Target, a YncE family protein from Bacillus sp. SM2101: MEILFIQSIFTPDGKLAYITNNVDGTVTVIDVNTHIVIVTIQIGSSPNIVAFTPDGKLAYVTNMGLVGQLDNTVSVIDVKTHSVIATIQVGSGPNVVAFTPDGKYAYVMNMGEFGQLDNSVSIIDVKIYSVIANVQVGDGPFVIALHLTENSPM

Starting nanobody, numbered sequentially rather than by an antibody scheme: QVQLQESGGGLVQAGGSLRLSCAASGTGIFINAMGWYRQAPGKEREFVAAIYNNGRIDYADSVKGRFTISRDNAKNTVYLQMNSLKPEDTAVYYCAVQAFNFLRGKAEMYWGQGTQVTVSS

A model of the two together, with the target as the first chain:
Amino acid sequence: MEILFIQSIFTPDGKLAYITNNVDGTVTVIDVNTHIVIVTIQIGSSPNIVAFTPDGKLAYVTNMGLVGQLDNTVSVIDVKTHSVIATIQVGSGPNVVAFTPDGKYAYVMNMGEFGQLDNSVSIIDVKIYSVIANVQVGDGPFVIALHLTENSPM
Amino acid sequence: QVQLQESGGGLVQAGGSLRLSCAASGTGIFINAMGWYRQAPGKEREFVAAIYNNGRIDYADSVKGRFTISRDNAKNTVYLQMNSLKPEDTAVYYCAVQAFNFLRGKAEMYWGQGTQVTVSS
Repeated sequence: MEILFIQSIFTPDGKLAYITNNVDGTVTVIDVNTHIVIVTIQIGSSPNIVAFTPDGKLAYVTNMGLVGQLDNTVSVIDVKTHSVIATIQVGSGPNVVAFTPDGKYAYVMNMGEFGQLDNSVSIIDVKIYSVIANVQVGDGPFVIALHLTENSPM
Repeated sequence: QVQLQESGGGLVQAGGSLRLSCAASGTGIFINAMGWYRQAPGKEREFVAAIYNNGRIDYADSVKGRFTISRDNAKNTVYLQMNSLKPEDTAVYYCAVQAFNFLRGKAEMYWGQGTQVTVSS
């Protein structure tokens, strides 16, 4: 099974951009065609990275929390309704997200704290919005690849 | 391959200030956090400060209120403004970068060569 990280602020169809505002705890949704803000979505945490499911229907936003208010979650946003539909507890320092090509699972890389690495992956079942496994990542056969999509948003 | 380019150390009198900087460059990585550790002679390396992509900032208690960390995202450069320096701040300061390495598929720490800071009485 080949797993590709797609780290783009744009929905796969290129119509929307999601901008995380880490201090405000929000995500700003921009219409790419008109360049206007459609909505600002309240996350309630310190959002870090956005990733979209292959079909473009869901956005996964990783949250680390703030000092004294650590969260270590993923917020799931319905792209059509612009609403948070789930908040999923993951490991420490969640960062990059990869989806299986069929969109059934999300792999969330938990990096840990600065200087205290925690190389684990939380595996989320996209249909039920739940972590179904946590796997330690080493130099072994578990391979994660990122595909930067800067040249494919349109 | 990550390269860290450190600068800004030196000799300063107690009560003085120095500004450290560290520029990170490289391919195949996604930087999550940048910061500093320091090591005084005969002591273990200790955490000083870190700044994360999401704006979270952590300081060691010993430097809180005197040191300020900031980041220029466009240059992948982190700065440590060190004010009200004390002789006990004398150490080699190491820039550190926590990043996801896409080729190795895991989080790694990358370290600079170190910059000497000496605070005289």

All structures here are predicted, and every judgment of binding is computed from them rather than measured.

## Design 1: F30L

The F30L variant is predicted to be an equivalent binder, so the starting sequence remains the best design so far. Phe30, in the binder's CDR1, rests against Ile49 and Asn95 on the target's strands. The smaller leucine only grazes these residues and neighboring Val96. Since the looser fit has no evident cost, the aromatic ring probably contributes little in this setting.

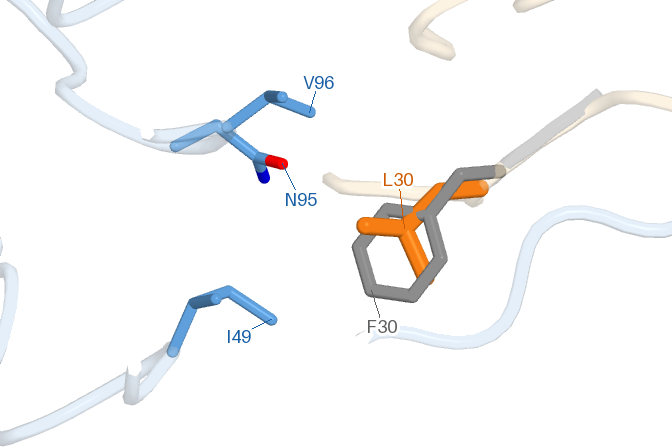
F30L beside target Ile49, Asn95 and Val96, with the old side chain in gray, the new one in orange and target residues in blue. Here and below, any dashes link polar atoms that lie close in one sampled model; some don't hold up in repeat predictions, and the text doesn't count them.

## Design 2: G35S and F100W

Introducing G35S and F100W together sharply lowers predicted affinity, and both are dropped. Beforehand, binder Gly35 in CDR1 lies at the edge of target Phe114, while Phe100 in CDR3 covers a hydrophobic patch formed by target Val96, Met109 and Met111. The variant yields no reliable model of the complex, so its contacts cannot be read. Both replacements add bulk and either might crowd the interface, but this design cannot separate them.

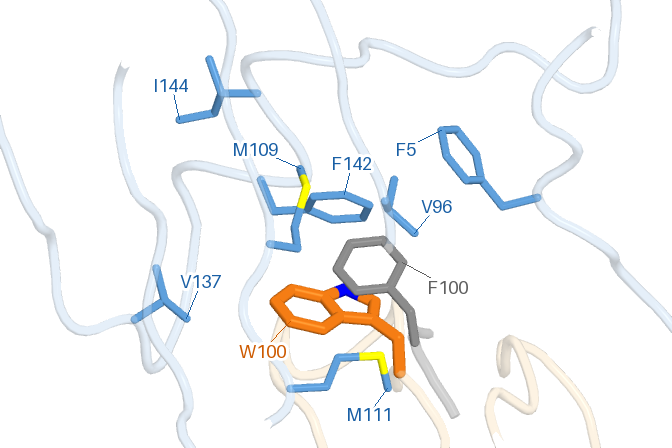
F100W with nearby target residues, including Val96, Met109 and Met111.

## Design 3: F102L

In the model, F102L seems inconsequential for binding and is not kept. Phe102, in the binder's CDR3, brushes target Val96 and Ile144. Leucine sits more closely against Ile144 and Leu146, and binder Phe30 picks up target Leu148. These hydrophobic contacts are chemically well matched, yet they bring no advantage, which suggests that they are peripheral.

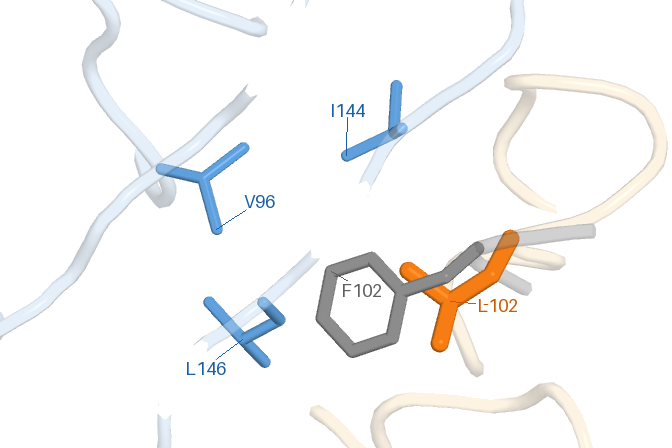
F102L near target Val96, Ile144 and Leu146.

## Design 4: A33W

The A33W replacement greatly decreases the binder's computed affinity and is discarded. Ala33 in CDR1 lies directly against Phe114, a target loop residue also enclosed by binder Tyr37, Phe47, Ala50, Tyr52, Ala96, Gln98 and Met109. With tryptophan, the binder can no longer be placed on the target with confidence. A likely explanation is that alanine leaves room for the target's ring, and the large indole takes that room away.

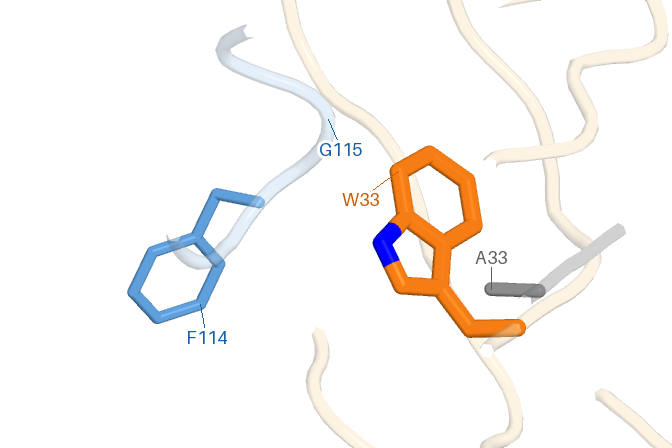
A33W next to target Phe114 and Gly115.

## Design 5: G35N

With G35N in place, the binder is expected to bind far worse, and glycine stays. Binder Gly35 has only a glancing contact with target Phe114, but asparagine here leaves the complex without a dependable structure. Glycine may be valuable for the space it leaves, since a polar side chain could intrude on the hydrophobic pocket around Phe114. That reading also fits Design 2, although the role of F100W there remains unresolved.

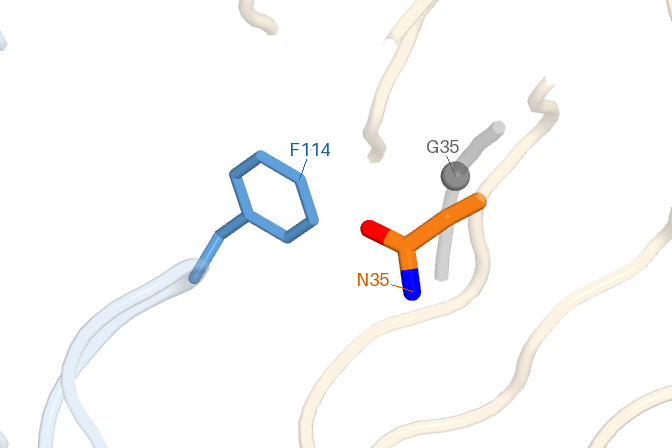
G35N beside target Phe114.

## Design 6: N32H

Per the model, N32H probably boosts affinity, and this variant becomes the best design so far. Asn32, in the binder's CDR1, hydrogen-bonds to target Asn95 and leans on Met111. Histidine preserves both interactions, reaches Met64 and Gly93, and adds a hydrogen bond to the backbone of Gly112. Its ring offers polar nitrogens along with a flat surface, which plausibly suits this mix of methionines and hydrogen-bonding groups.

The neighbors adjust too. Binder Asn53 gains hydrogen bonds to target Asn48 and Asn95. Binder Gln98 gives up its packing against Met111 but gains a hydrogen bond to the backbone of Gly115.

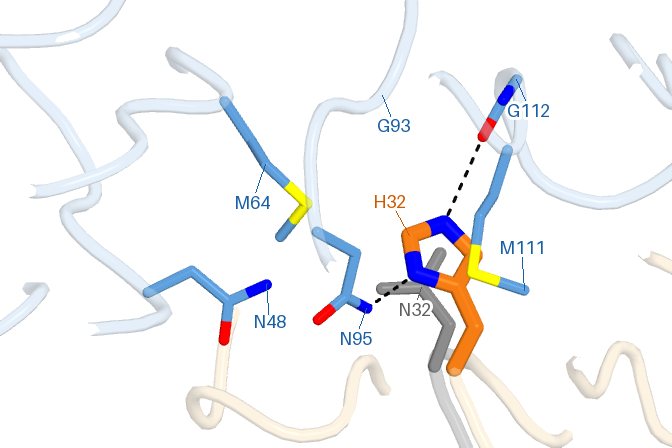
N32H among target Asn48, Met64, Gly93, Asn95, Met111 and Gly112.

## Design 7: R104M

The R104M variant comes out as an equivalent binder in the prediction and is not carried forward. Arg104, in the binder's CDR3, only skims the target loop at Asp139 and Gly140, and methionine makes no lasting contact. An arginine near an aspartate might look important, but removing the charge has no apparent cost, so the pairing is probably loose at this stage.

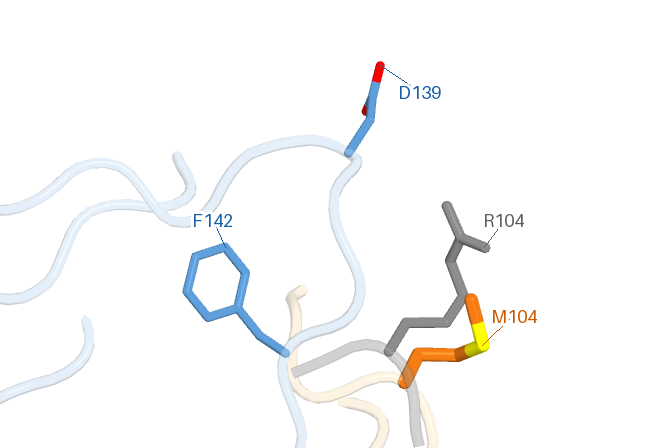
R104M near target Asp139 and Phe142.

## Design 8: F30L

Introducing F30L, now alongside His32, keeps predicted affinity about where it is, and Phe30 is retained. The binder's phenylalanine lies against target Ile49, Asn95 and Val96, whereas leucine makes only light contact with the latter two. The hydrogen bond from binder Asn53 to target Asn95 also disappears. As in Design 1, the site seems to tolerate the smaller side chain without rewarding it.

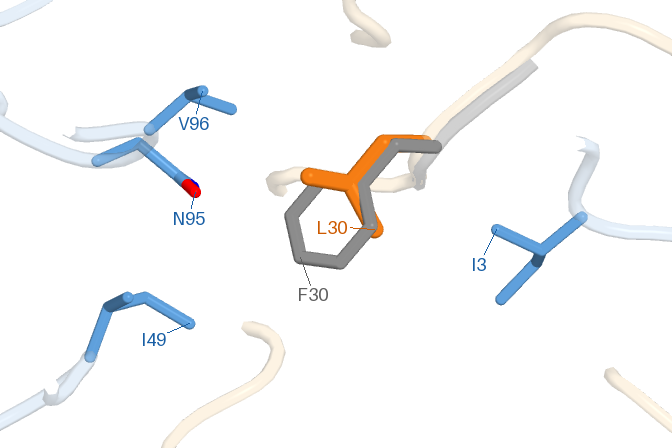
F30L with nearby target residues, including Ile49, Asn95 and Val96.

## Design 9: A107V

It seems from the prediction that A107V favors binding, and it joins N32H in the best design so far. Ala107, in the binder's CDR3, touches target Met111 and hydrogen-bonds through its backbone to Asn119. Valine keeps both interactions and also nestles against Asn119, while binder Phe30 gains contact with Met111. The modest increase in hydrophobic bulk probably fills spare room without disturbing the backbone bond.

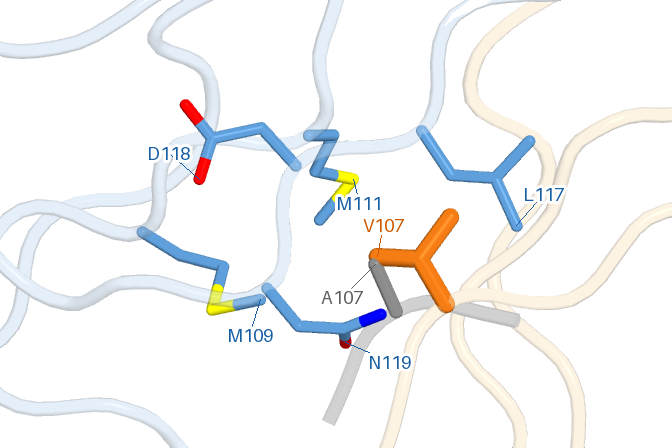
A107V beside target Met109, Met111, Leu117, Asp118 and Asn119.

## Design 10: I29L and F30L

Within the binder's CDR1, I29L and F30L together increase modelled affinity, and both enter the best design so far. Ile29 is only marginally in contact with target Met154, and Leu29 has no persistent partner. Phe30 spreads across target Asn95, Val96, Met111, Leu146 and Leu148, while Leu30 keeps just Val96 and Met111. Elsewhere, binder Met109 gains contact with target Leu117.

These contacts do not readily explain the gain. F30L alone made no difference in earlier backgrounds, but it is not tested alone alongside Val107, and I29L is never isolated. The credit therefore stays with the pair.

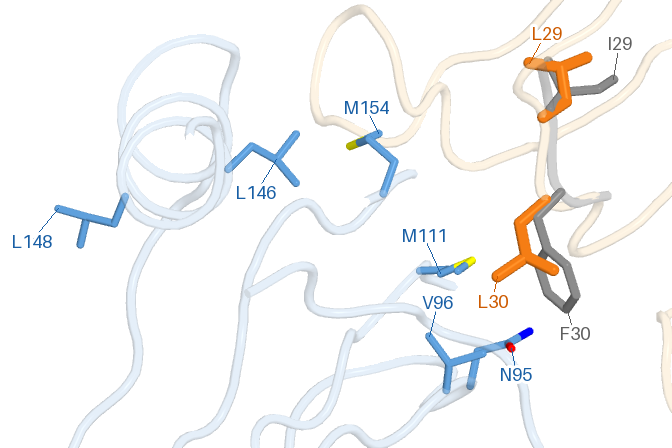
I29L and F30L with target Asn95, Val96, Met111, Leu146, Leu148 and Met154.

## Design 11: F102L

With F102L added to the best design so far, the binder is expected to bind about the same, so Phe102 stays. Neither side chain at this CDR3 position holds a consistent contact with the target here. Together with Design 3, this suggests that the choice between these hydrophobic residues matters little.

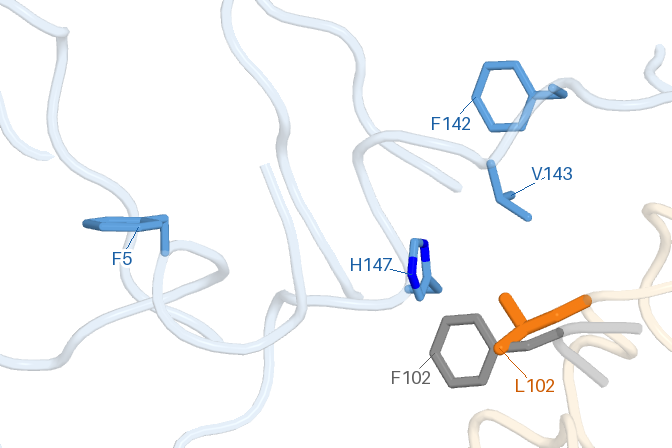
F102L with target Phe5, Phe142, Val143 and His147.

## Design 12: N53R and F100D

Per the model, combining N53R and F100D lowers affinity greatly, and neither is kept. Binder Asn53 in CDR2 hydrogen-bonds to target Asn48 and Asn95, and binder Phe100 lies on target Met109 and Met111. Neither new side chain finds a stable partner. Binder His32 also loses Gly93 and its hydrogen bond to Asn95, and Leu30 loses Val96.

New contacts, including a salt bridge from binder Arg104 to target Asp139, do not compensate. Arginine may be too long for the compact asparagine network, and aspartate is a poor match for a methionine surface. Either replacement, or both, could be responsible.

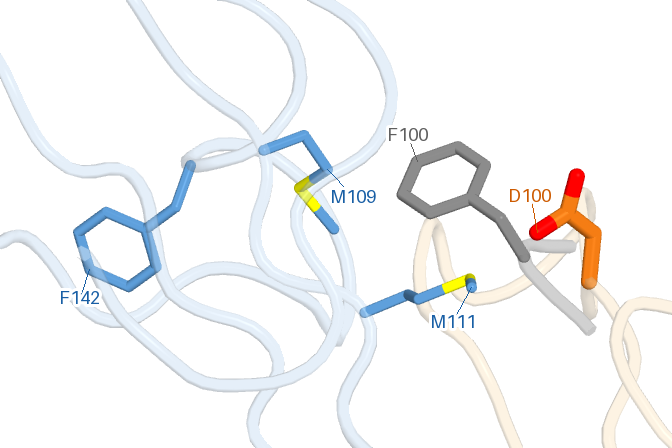
F100D near target Met109, Met111 and Phe142.

## Design 13: L30I

The L30I variant is predicted to be a weaker binder, and leucine remains. Binder Leu30 contacts target Val96 and Met111. Isoleucine keeps both and adds Leu146, so lost contacts do not account for the decline. Unlike the tolerated phenylalanine and leucine, isoleucine branches right next to the backbone, which might disfavor the shape CDR1 needs.

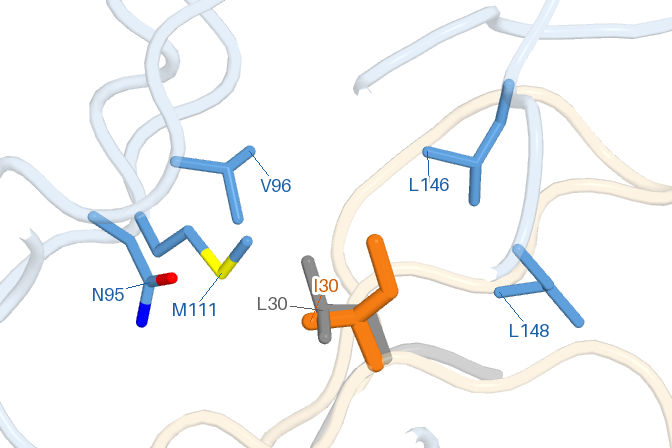
L30I with target Asn95, Val96, Met111, Leu146 and Leu148.

## Design 14: G28Y and Q98K

Introducing G28Y and Q98K causes a large drop in predicted affinity, and both are set aside. Binder position 28, in CDR1, stays clear of the target as either glycine or tyrosine. Gln98, in CDR3, hydrogen-bonds to the target backbone at Met111, Glu113 and Gly115 and lies against Phe114 and Leu117. Lysine trades the Gly115 bond for one to Gln116, loses Leu117 and forms a salt bridge with Asp118.

Binder Val107 meanwhile loses Leu117 and its backbone bond to Asn119, and Asn54 loses its bond to the backbone of target Pro47. The salt bridge and a few other new contacts do not rescue the design. Lysine may fit this target loop less well than glutamine's neutral amide, but replacing a flexible glycine could also distort CDR1.

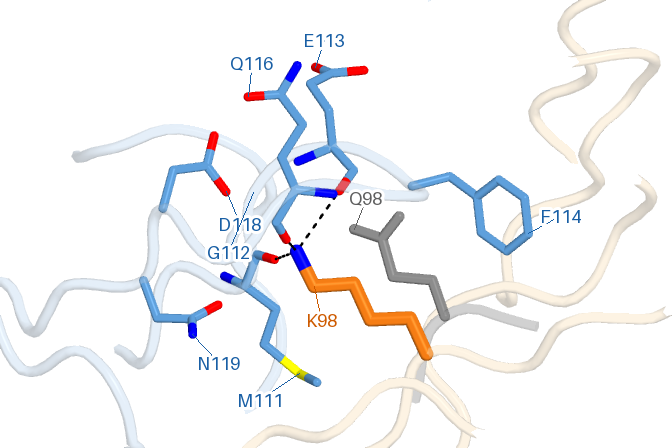
Q98K beside target residues including Met111, Glu113, Phe114, Gln116 and Asp118.

## Design 15: I57L and D58H

In the prediction, I57L and D58H together appear favorable to binding, and both are kept. Position 57, in the binder's CDR2, just grazes target Val67 with either side chain. Asp58 also only grazes Val67, whereas histidine settles against it. Elsewhere, binder Lys106 gains contact with target Asp139.

In the starting complex, Asp58 lies close to the like-charged target Glu113, so histidine may ease repulsion as well as offer Val67 a better surface. Neither replacement is tested alone, however, so their shares are unknown.

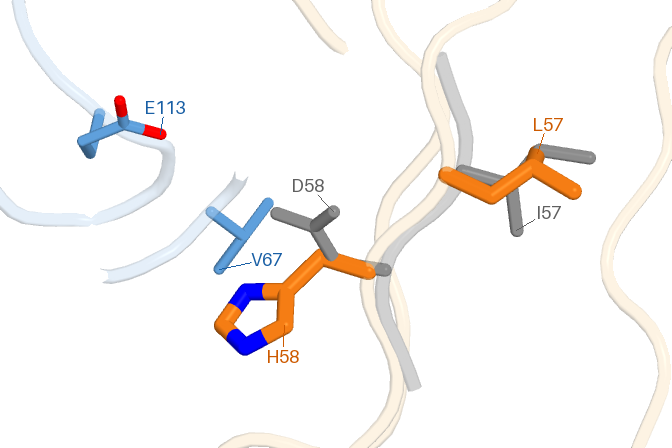
I57L and D58H near target Val67 and Glu113.

## What this target wants from a binder

The best design overall is Design 15, which carries I29L, F30L, N32H, I57L, D58H and A107V. Its complex is modelled with confidence, and it is predicted to bind far better than the starting nanobody.

Final sequence: QVQLQESGGGLVQAGGSLRLSCAASGTGLLIHAMGWYRQAPGKEREFVAAIYNNGRLHYADSVKGRFTISRDNAKNTVYLQMNSLKPEDTAVYYCAVQAFNFLRGKVEMYWGQGTQVTVSS

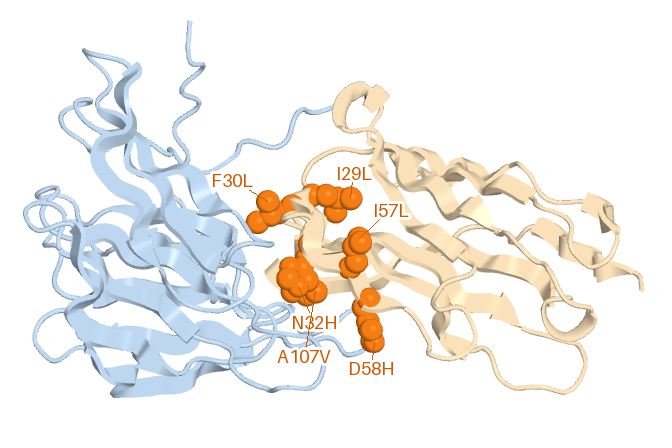
The final complex, with the target in pale blue, the binder in pale orange and the side chains that differ from the start as orange spheres.

The predictions favor a roomy, largely hydrophobic pocket for target Phe114. Binder Ala33 and Gly35 should stay small, with Tyr37, Phe47, Ala50, Ala96 and Met109 lining the pocket. Gln98 and Tyr52 hydrogen-bond to the backbone of the same target loop.

Around target Met111, the favored designs place hydrophobic binder side chains: Leu30 (paired with Leu29), Phe100 and Val107. Histidine suits binder position 32, where it combines packing with hydrogen bonds. In CDR2, Asn53 and Asn54 supply compact polar groups for target Asn22, Ser46, Asn48 and Asn95, and Arg56 pairs with Glu113. His58, introduced with Leu57, lies against Val67. Binder positions 102 and 104 appear more permissive, although both contact the target in the final model.

The predictions argue against tryptophan at binder position 33, asparagine at 35 and isoleucine at 30. They also disfavor G35S with F100W, N53R with F100D, and G28Y with Q98K, each judged only as a pair. An added salt bridge or hydrophobic contact does not by itself raise predicted affinity, and the favored replacements leave the Phe114 pocket and the main hydrogen bonds intact.